Designing a minibinder for a STAS/SEC14 domain-containing protein

A surface that mixes greasy side chains with acidic ones poses a chemical problem: a binder has to cover the hydrophobic parts without stranding nearby charges away from water or a partner. This site, on a STAS/SEC14 domain-containing protein from Alteromonadales, is such a surface. It is mostly helical, with methionine, phenylalanine and leucines set among glutamates and an aspartate.

The target sequence: MKYKLSFATINLIKDNIIEVIVDAGVEISMEMAEEYEDFLAKLFDDDFAVLVNKINRYDYAFEAKLTIASHEKLKAIAVISYDDEATKKVDEMNKLRQLDGWNLKVFSGLNFGWQDGVDWLEQELLAG

The starting design, a helical minibinder of 63 residues: GFTKKERELVAFLKEAVKEVKRRSGVAMAKRVLRAGLRHPIYRQMPPKHRKELLEIIRKELAK

Co-folded model of the target and the binder:
């Protein structure tokens, strides 16, 4: 099942796992971050996981970086990255949000990491 | 005094509010603070510690 937000496409991969693809050229605003978090709160009542597919280039407003991925039931985040710069930006955001203790792992989109990411998310949901 | 986790939240919110105020103004900083008060660490703080945290952050907003 596929959902469309103002700035992103959400693909339901499994009952408790979504893929997020942000539109190219977006700078995620506070309003967009709130739209996304409200969507997740309506979609999931129990533990869930997210695969962030960074196939498009996008960025965050500073305040959005502080607000995104705040859902209490979010158990794991797999990031599909296609270059070192994207991976470095994920690491920087993980440091900024270290208080939240994100269970986050980066996979390479160039080496079939998408399926590895999905498999890892399934493992993390079972372990929790 | 604050526990270690409580000190980390206070430091995070103080810096977050300071930087958001500088970049985007007081209204956005208050919005970010409100979102940050949903954090489990804050919700689990004793009322005295919540009050002390809020005093610190409101003082930062007033600068």
């Amino acid at each position: 099942m596929k959902y469309k937000l103002s700035f992103a496409t959400i693909n339901l991969i499994k009952d408790n796992i979504i893929e997020v693809i942000v539109d190219a050229g977006v700078e995620i605003s506070m309003e967009m971050a709130e739209e996304y978090e409200d969507f997740l709160a309506k979609l999931f009542d129990d533990d869930f996981a997210v695969l962030v597919n960074k196939i498009n280039r996008y960025d965050y407003a500073f305040e959005a970086k502080l607000t995104i991925a705040s859902h209490e039931k979010l158990k794991a985040i797999a990031v599909i990255s296609y270059d070192d710069e994207a991976t470095k930006k994920v690491d920087e955001m993980n440091k900024l949000r270290q208080l939240d203790g994100w269970n986050l792992k980066v996979f390479s989109g160039l080496n079939f990491g998408w399926q590895d990411g999905v498999d890892w998310l399934e493992q993390e949901l079972l372990a929790g | 005094g604050f526990t270690k986790k409580e000190r980390e939240l206070v430091a995070f919110l103080k810096e977050a509010v300071k930087e958001v105020k500088r970049r985007s103004g007081v209204a956005m900083a208050k919005r970010v603070l409100r979102a940050g008060l949903r954090h489990p660490i804050y919700r689990q703080m004793p009322p005295k510690h919540r009050k002390e945290l809020l005093e610190i952050i409101r003082k930062e907003l007033a600068k």

All structures and outcomes here are computed predictions, and none has been tested by experiment. Each trial makes one or more substitutions in the parent sequence, meaning the best binder so far, and is judged against it.

1. Problem: What does Ile41→Leu do to affinity for the target? Solution: Predicted affinity is essentially unchanged. Either isomer, sitting in the binder's third helix, rests against target Leu99, so this contact seems indifferent to where the side chain branches. A salt bridge from binder Arg43 to target Glu72 disappears at no evident cost. The parent sequence stays as it is.

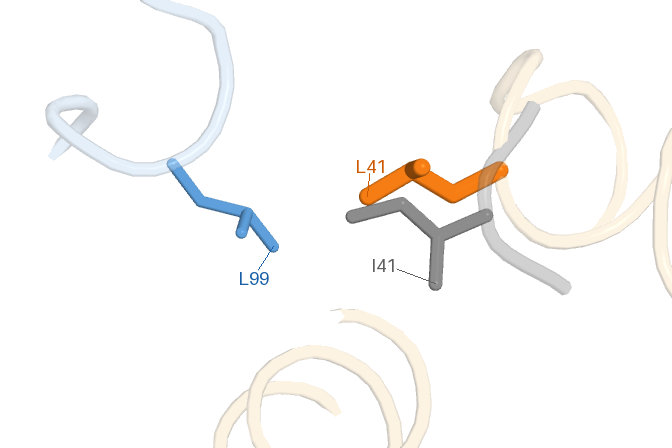
Ile41→Leu beside target Leu99, with the old side chain gray, the new one orange and target residues blue. Throughout, dashed lines are the polar contacts of just the one model drawn; a bond that most other predictions lack is treated as absent in the text.

2. Problem: True or false: the Leu9→Val/Arg31→Asn variant outperforms the parent sequence. Solution: False, it is predicted to bind far worse. In the parent, Leu9 in the first helix touches target Leu99, while Arg31 in the second lies against target Met30 and forms salt bridges with Glu31 and Glu34. The variant cannot be placed reliably. Losing the positive charge is a plausible cause, but the two substitutions are not separated.

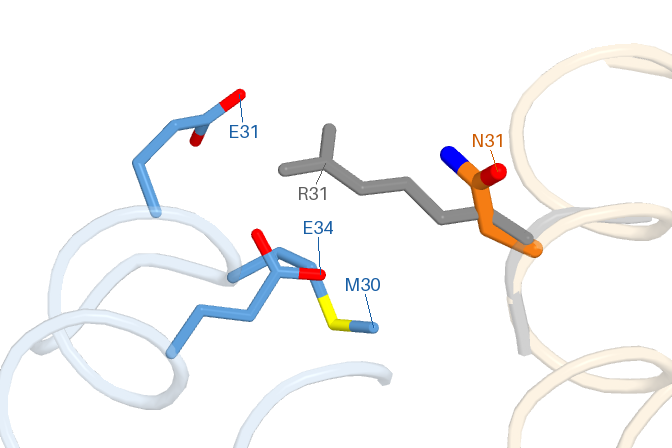
Arg31→Asn near target Met30, Glu31 and Glu34, with the variant laid onto the earlier design's pose.

3. Problem: Does Arg43→Lys damage the interface? Solution: No, binding is expected to hold. Lysine keeps the salt bridge from the binder's third helix to target Glu72, suggesting that either positive group serves. With nothing gained, the parent keeps arginine.

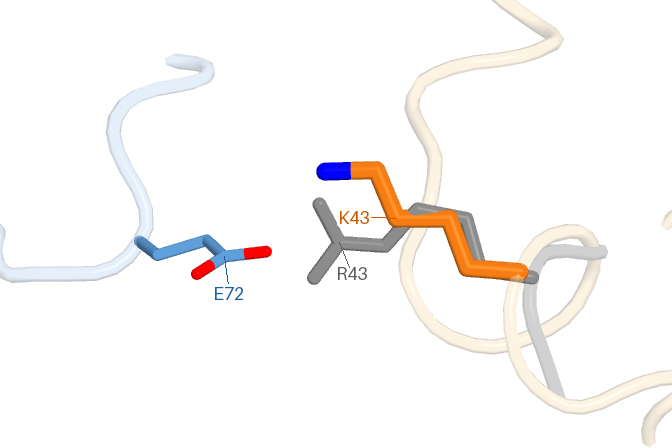
Arg43→Lys beside target Glu72.

4. Problem: Does Glu8→Tyr/Leu9→Val impair binding? Solution: Yes, predicted binding is impaired. In the parent's first helix, Glu8 only grazes target Leu99 and Leu9 sits against it. The variant's position on the target is uncertain, so its contacts cannot show whether the added ring or the shorter valine is responsible.

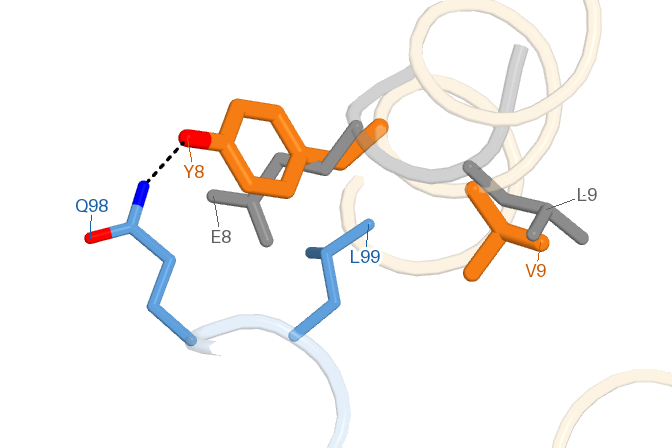
Glu8→Tyr/Leu9→Val near target Gln98 and Leu99.

5. Problem: Does Met28→Gly strengthen the binder's hold on the target? Solution: No, modelled binding gets much weaker. Met28 reaches from the binder's second helix to target Met30 and Glu63, and with glycine no dependable bound arrangement emerges. Glycine removes the side chain and tends to loosen helices, and either effect could contribute.

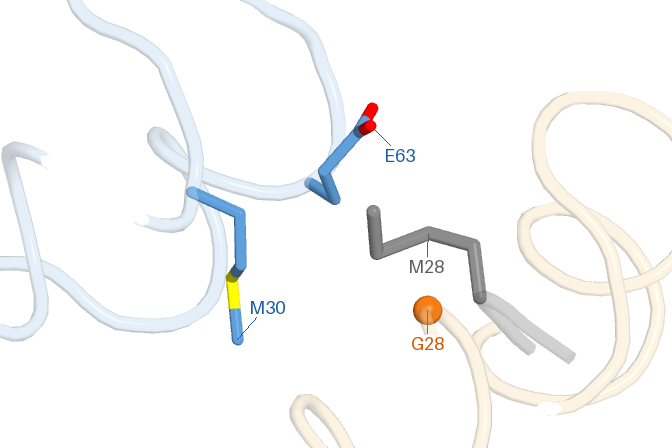
Met28→Gly near target Met30 and Glu63.

6. Problem: What does Phe12→Ile/Arg23→Ile do to affinity? Solution: It lowers predicted affinity sharply. Along the parent's first helix, Phe12 covers target Leu66 and Leu99, and Arg23 leans on target Phe62. The variant finds no convincing placement. Isoleucine may lack the reach of either residue, though the blame cannot be divided.

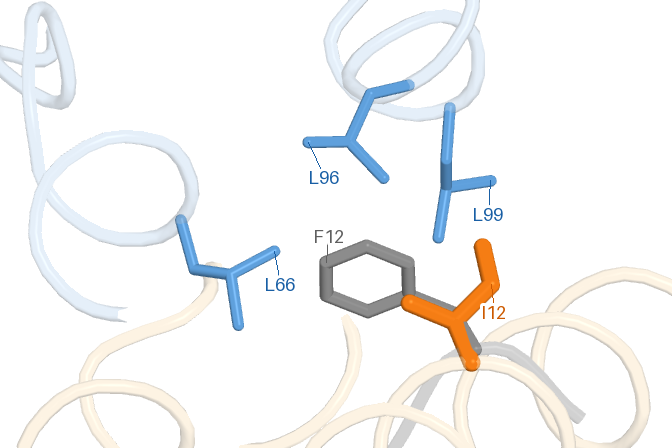
Phe12→Ile near target Leu66, Leu96 and Leu99.

7. Problem: True or false: the Phe12→Tyr variant binds better than the parent sequence. Solution: False, the two are predicted to tie. Tyrosine meets target Leu66 and Leu99 just as phenylalanine does. The shared aromatic ring appears to do the work, with the hydroxyl merely tolerated, and the parent keeps Phe12.

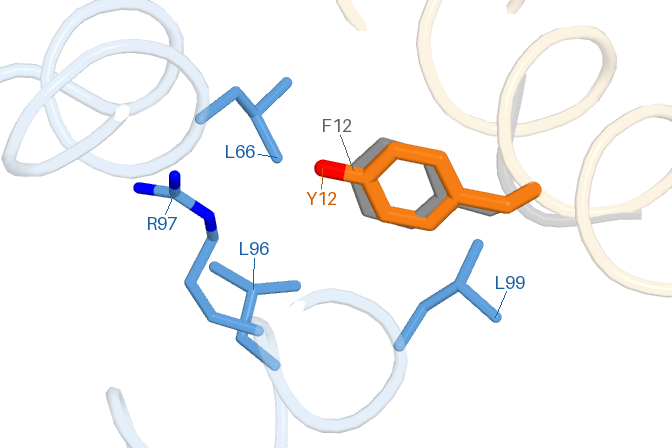
Phe12→Tyr among target Leu66, Leu96, Arg97 and Leu99.

8. Problem: Does Arg23→Tyr damage the interface? Solution: Yes, binding is expected to suffer badly. Binder Arg23 lies against target Phe62, and although tyrosine could in principle stack there, the variant has no well-defined pose. Arginine's flexible chain and positive charge, both suited to an aromatic face, may be hard to replace.

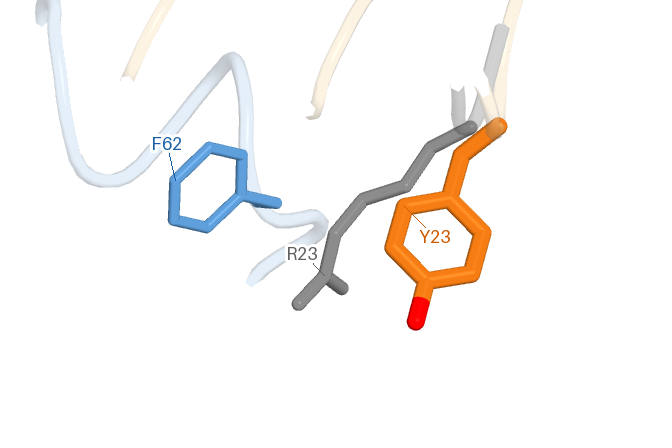
Arg23→Tyr beside target Phe62.

9. Problem: Does Ser24→Lys strengthen the binder's hold? Solution: No, computed binding stays roughly where it was. A hydrogen bond from the binder's first helix to target Glu63 becomes a salt bridge with added packing, and binder Val32 gains contact with target Leu66. The cost of ordering and desolvating lysine may offset these gains. Serine stays.

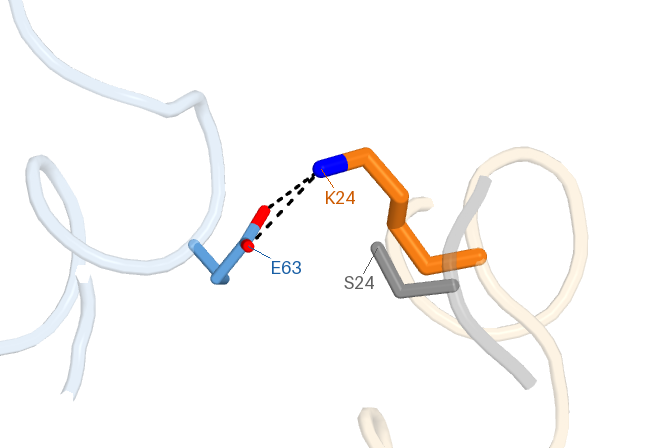
Ser24→Lys beside target Glu63.

10. Problem: Does Glu8→Arg/Arg23→Pro impair binding? Solution: Yes, predicted binding is severely impaired. The first substitution reverses a charge at the fringe of target Leu99, and the second removes the arginine resting on target Phe62. No reliable complex results. Proline, which disrupts helices, is the likelier culprit, but it is not tested alone.

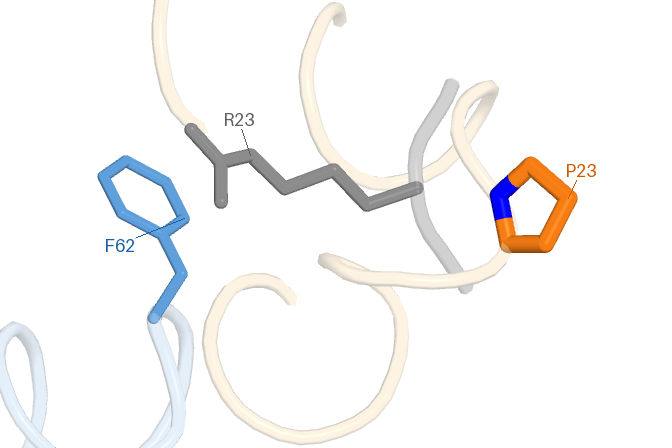
Arg23→Pro near target Phe62, with the variant laid onto the earlier design's pose.

11. Problem: What does Met28→Val do to affinity? Solution: It lowers predicted affinity. The parent's methionine touches target Met30 and Glu63, whereas the valine variant cannot be positioned with confidence. The loss is milder than with glycine, which fits the idea that a short hydrophobic side chain replaces only part of what methionine offers.

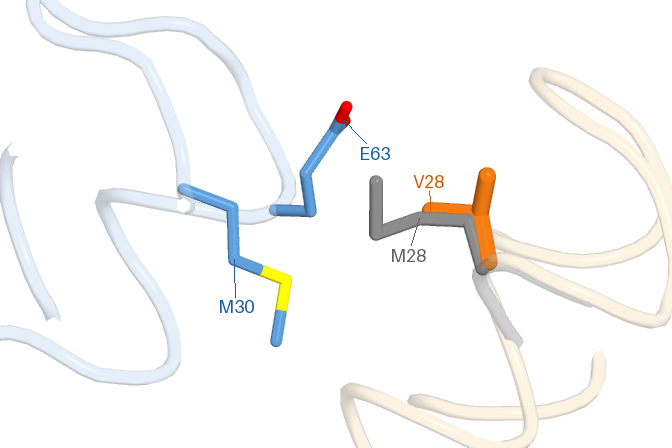
Met28→Val near target Met30 and Glu63.

12. Problem: True or false: the Ala16→Met/Arg23→Leu variant outperforms the parent sequence. Solution: False, its predicted binding falls far short. In the parent's first helix, Ala16 just brushes target Leu66 and Arg23 meets target Phe62. The variant's binding mode is unresolved. Every variant lacking Arg23 has fared very poorly, although methionine's bulk could also matter here.

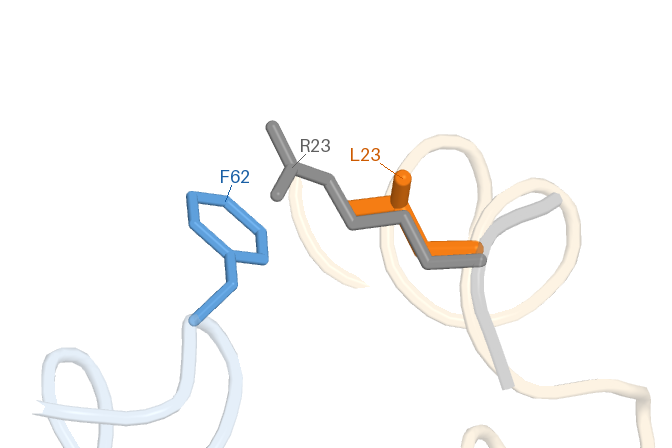
Arg23→Leu beside target Phe62.

13. Problem: Does Tyr42→Asn damage the interface? Solution: No, it is predicted to benefit binding. Tyr42, in the binder's third helix, has no consistent target contact, while asparagine touches target Glu72 and hydrogen-bonds to it. Elsewhere, binder Val32, His39 and Pro40 gain packing with target Leu66, Ser70 and Asp100, respectively. Binder Phe12 leaves target Leu66, binder Ile41 leaves target Leu99, and His39 loses its hydrogen bond to Asp100. The benefit may come from the new polar contact or this wider resettling. Asn42 joins the parent sequence.

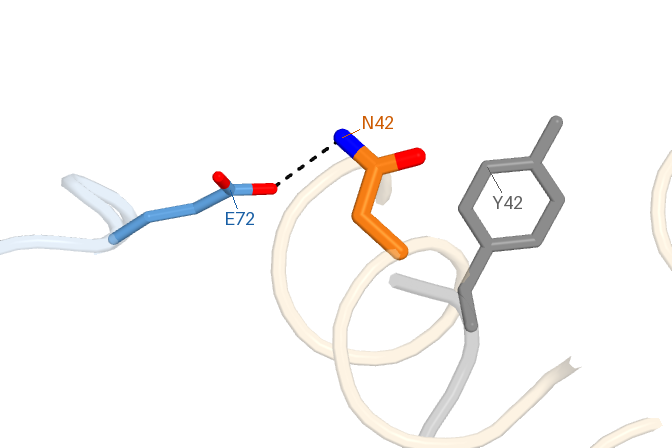
Tyr42→Asn beside target Glu72, with the old binder laid onto the new pose.

14. Problem: Does Ser24→Leu impair binding? Solution: Yes, modelled binding is weaker than the new parent's. Leucine touches target Glu63 but cannot make serine's hydrogen bond. Since lysine is tolerated in the earlier parent, this carboxylate seems to prefer a polar or positive neighbour to a greasy one.

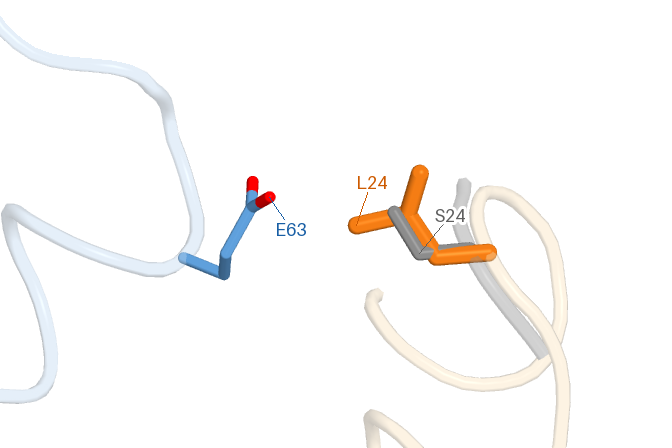
Ser24→Leu beside target Glu63.

15. Problem: Does Arg31→Lys/Gly36→Arg strengthen the binder's hold? Solution: Yes, predicted binding is much stronger. In the second helix, Lys31 preserves the contact with target Met30 and the salt bridges to Glu31 and Glu34. Where Gly36 offers a backbone hydrogen bond to target Ser70, Arg36 bonds to the backbone of target Leu66 and pairs with Asp100, despite the nearby positive charge of target Arg97. Binder Phe12 and Ala16 settle onto target Leu66, and binder Glu8 onto target Leu99. Binder Pro40 leaves target Asp100, and binder Arg43 and Gln44 lose hydrogen bonds to the target backbone. Arg36 makes the more novel contacts, but neither substitution is isolated. Both are carried forward.

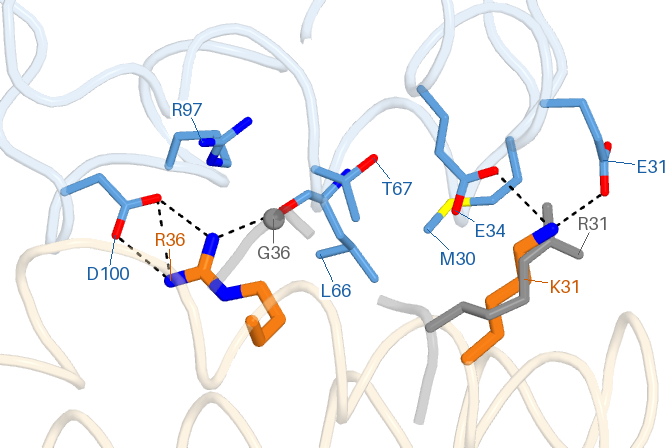
Arg31→Lys/Gly36→Arg with target Met30, Glu31, Glu34, Leu66, Thr67, Arg97 and Asp100.

16. Problem: What does His39→Thr do to affinity? Solution: It raises predicted affinity. His39, in the loop between the binder's second and third helices, presses on target Ser70 and Asp100, which threonine scarcely reaches. The contacts do not explain the gain, though a smaller residue might leave more room for binder Arg36. Thr39 enters the parent sequence.

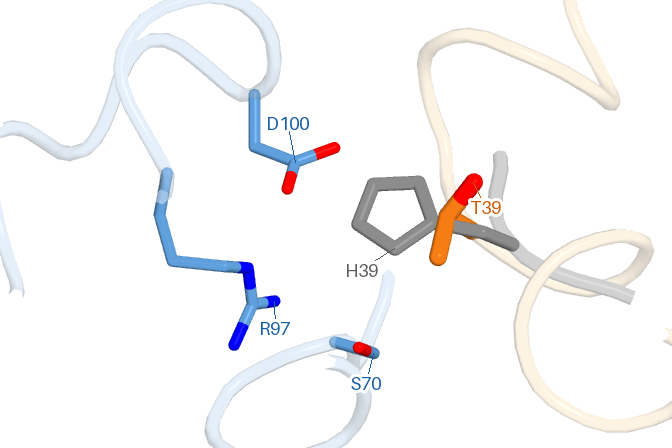
His39→Thr near target Ser70, Arg97 and Asp100.

17. Problem: True or false: the Val20→Ile variant outperforms the parent sequence. Solution: False, it is predicted to bind far worse. Isoleucine keeps this first-helix position against target Phe62 and Glu63 and also reaches Leu66, while binder Thr39 gains target Ser70. However, binder Ala16, Pro40 and Ile41 lose target Leu66, Glu72 and Leu99, respectively. One extra carbon may be enough to unseat a snug interface.

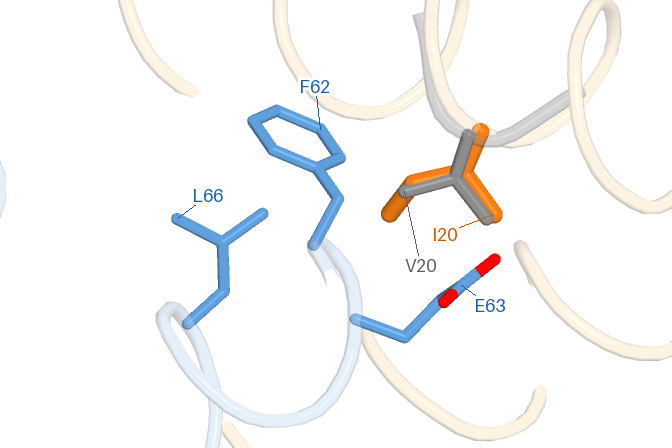
Val20→Ile among target Phe62, Glu63 and Leu66.

18. Problem: Does Ala16→Ile damage the interface? Solution: Yes, binding is expected to suffer greatly. Both residues touch target Leu66, but with isoleucine, binder Phe12, Lys31 and Ile41 come away from target Leu66, Met30 and Leu99, respectively, while binder Thr39 picks up target Ser70. The larger side chain probably acts as a wedge.

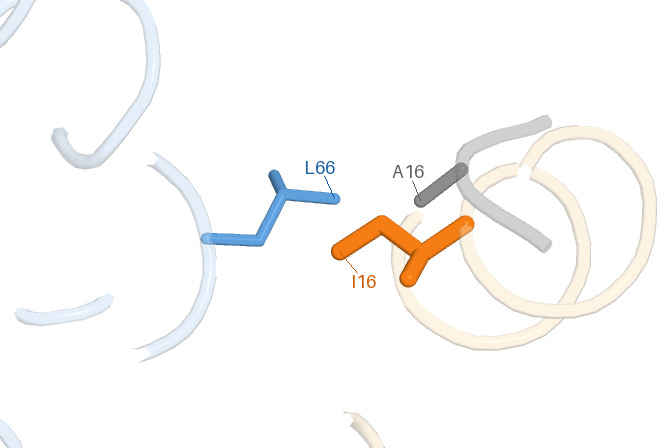
Ala16→Ile beside target Leu66.

19. Problem: Does Leu9→Phe impair binding? Solution: Yes, computed binding drops steeply. Either residue only skims target Leu99 in this setting, and binder Ile41 loses its contact with that leucine. So small a change in contacts does not readily explain so large a drop. The parent keeps Leu9.

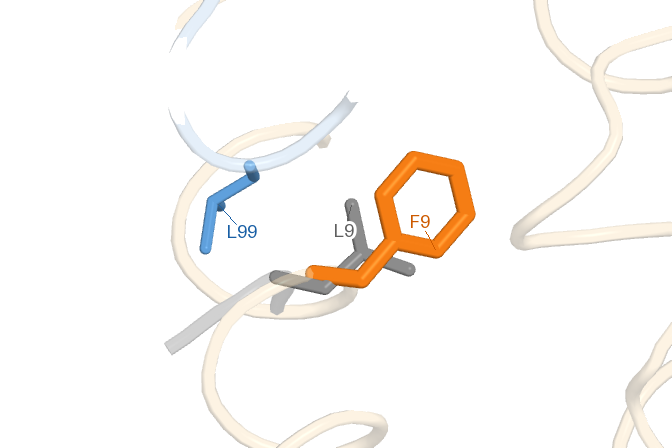
Leu9→Phe beside target Leu99.

The best design is the one from trial 16. It carries Arg31→Lys/Gly36→Arg/His39→Thr/Tyr42→Asn, has a confidently modelled interface, and is predicted to bind far better than the starting design.

Its sequence: GFTKKERELVAFLKEAVKEVKRRSGVAMAKKVLRARLRTPINRQMPPKHRKELLEIIRKELAK

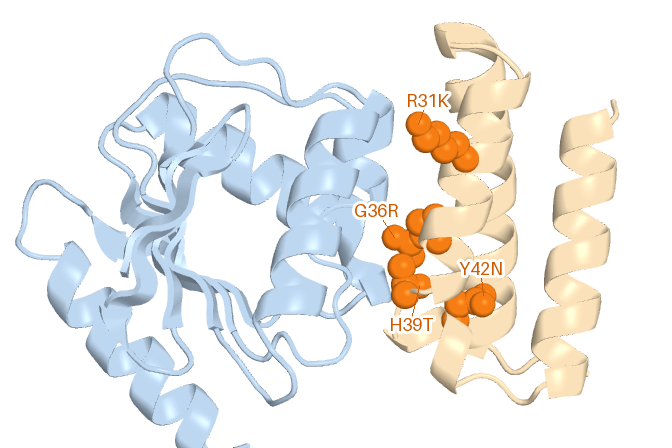
The whole final complex, with the target pale blue, the binder pale orange and side chains that differ from the start as orange spheres.

The predictions favor a closely fitted hydrophobic centre. Binder position 12 suits an aromatic ring, phenylalanine or tyrosine, across target Leu66 and Leu99. Binder Ala16 and Val20 supply compact side chains against target Leu66 and Phe62, and binder Arg23 also covers Phe62. The long side chain of binder Met28 joins Val32 against target Met30 and Glu63, while position 41 accepts isoleucine or leucine against target Leu99.

Around that centre, they favor partners for the target's acids: a positive residue at binder position 31 for Glu31 and Glu34, serine or lysine at 24 for Glu63, and arginine or lysine at 43 for Glu72, although that last bridge appears dispensable. Arginine at 36, tested only together with Lys31, pairs with target Asp100. Smaller polar residues do better than the original rings at binder positions 39 and 42, even though neither is a prominent contact in the final complex.

The changes to avoid, by these predictions, are added bulk at binder positions 9, 16 and 20, a shorter side chain at 28, a hydrophobic one at 24, and replacement of Arg23. A new local contact is no guarantee of improvement, especially when packing elsewhere is lost along with it.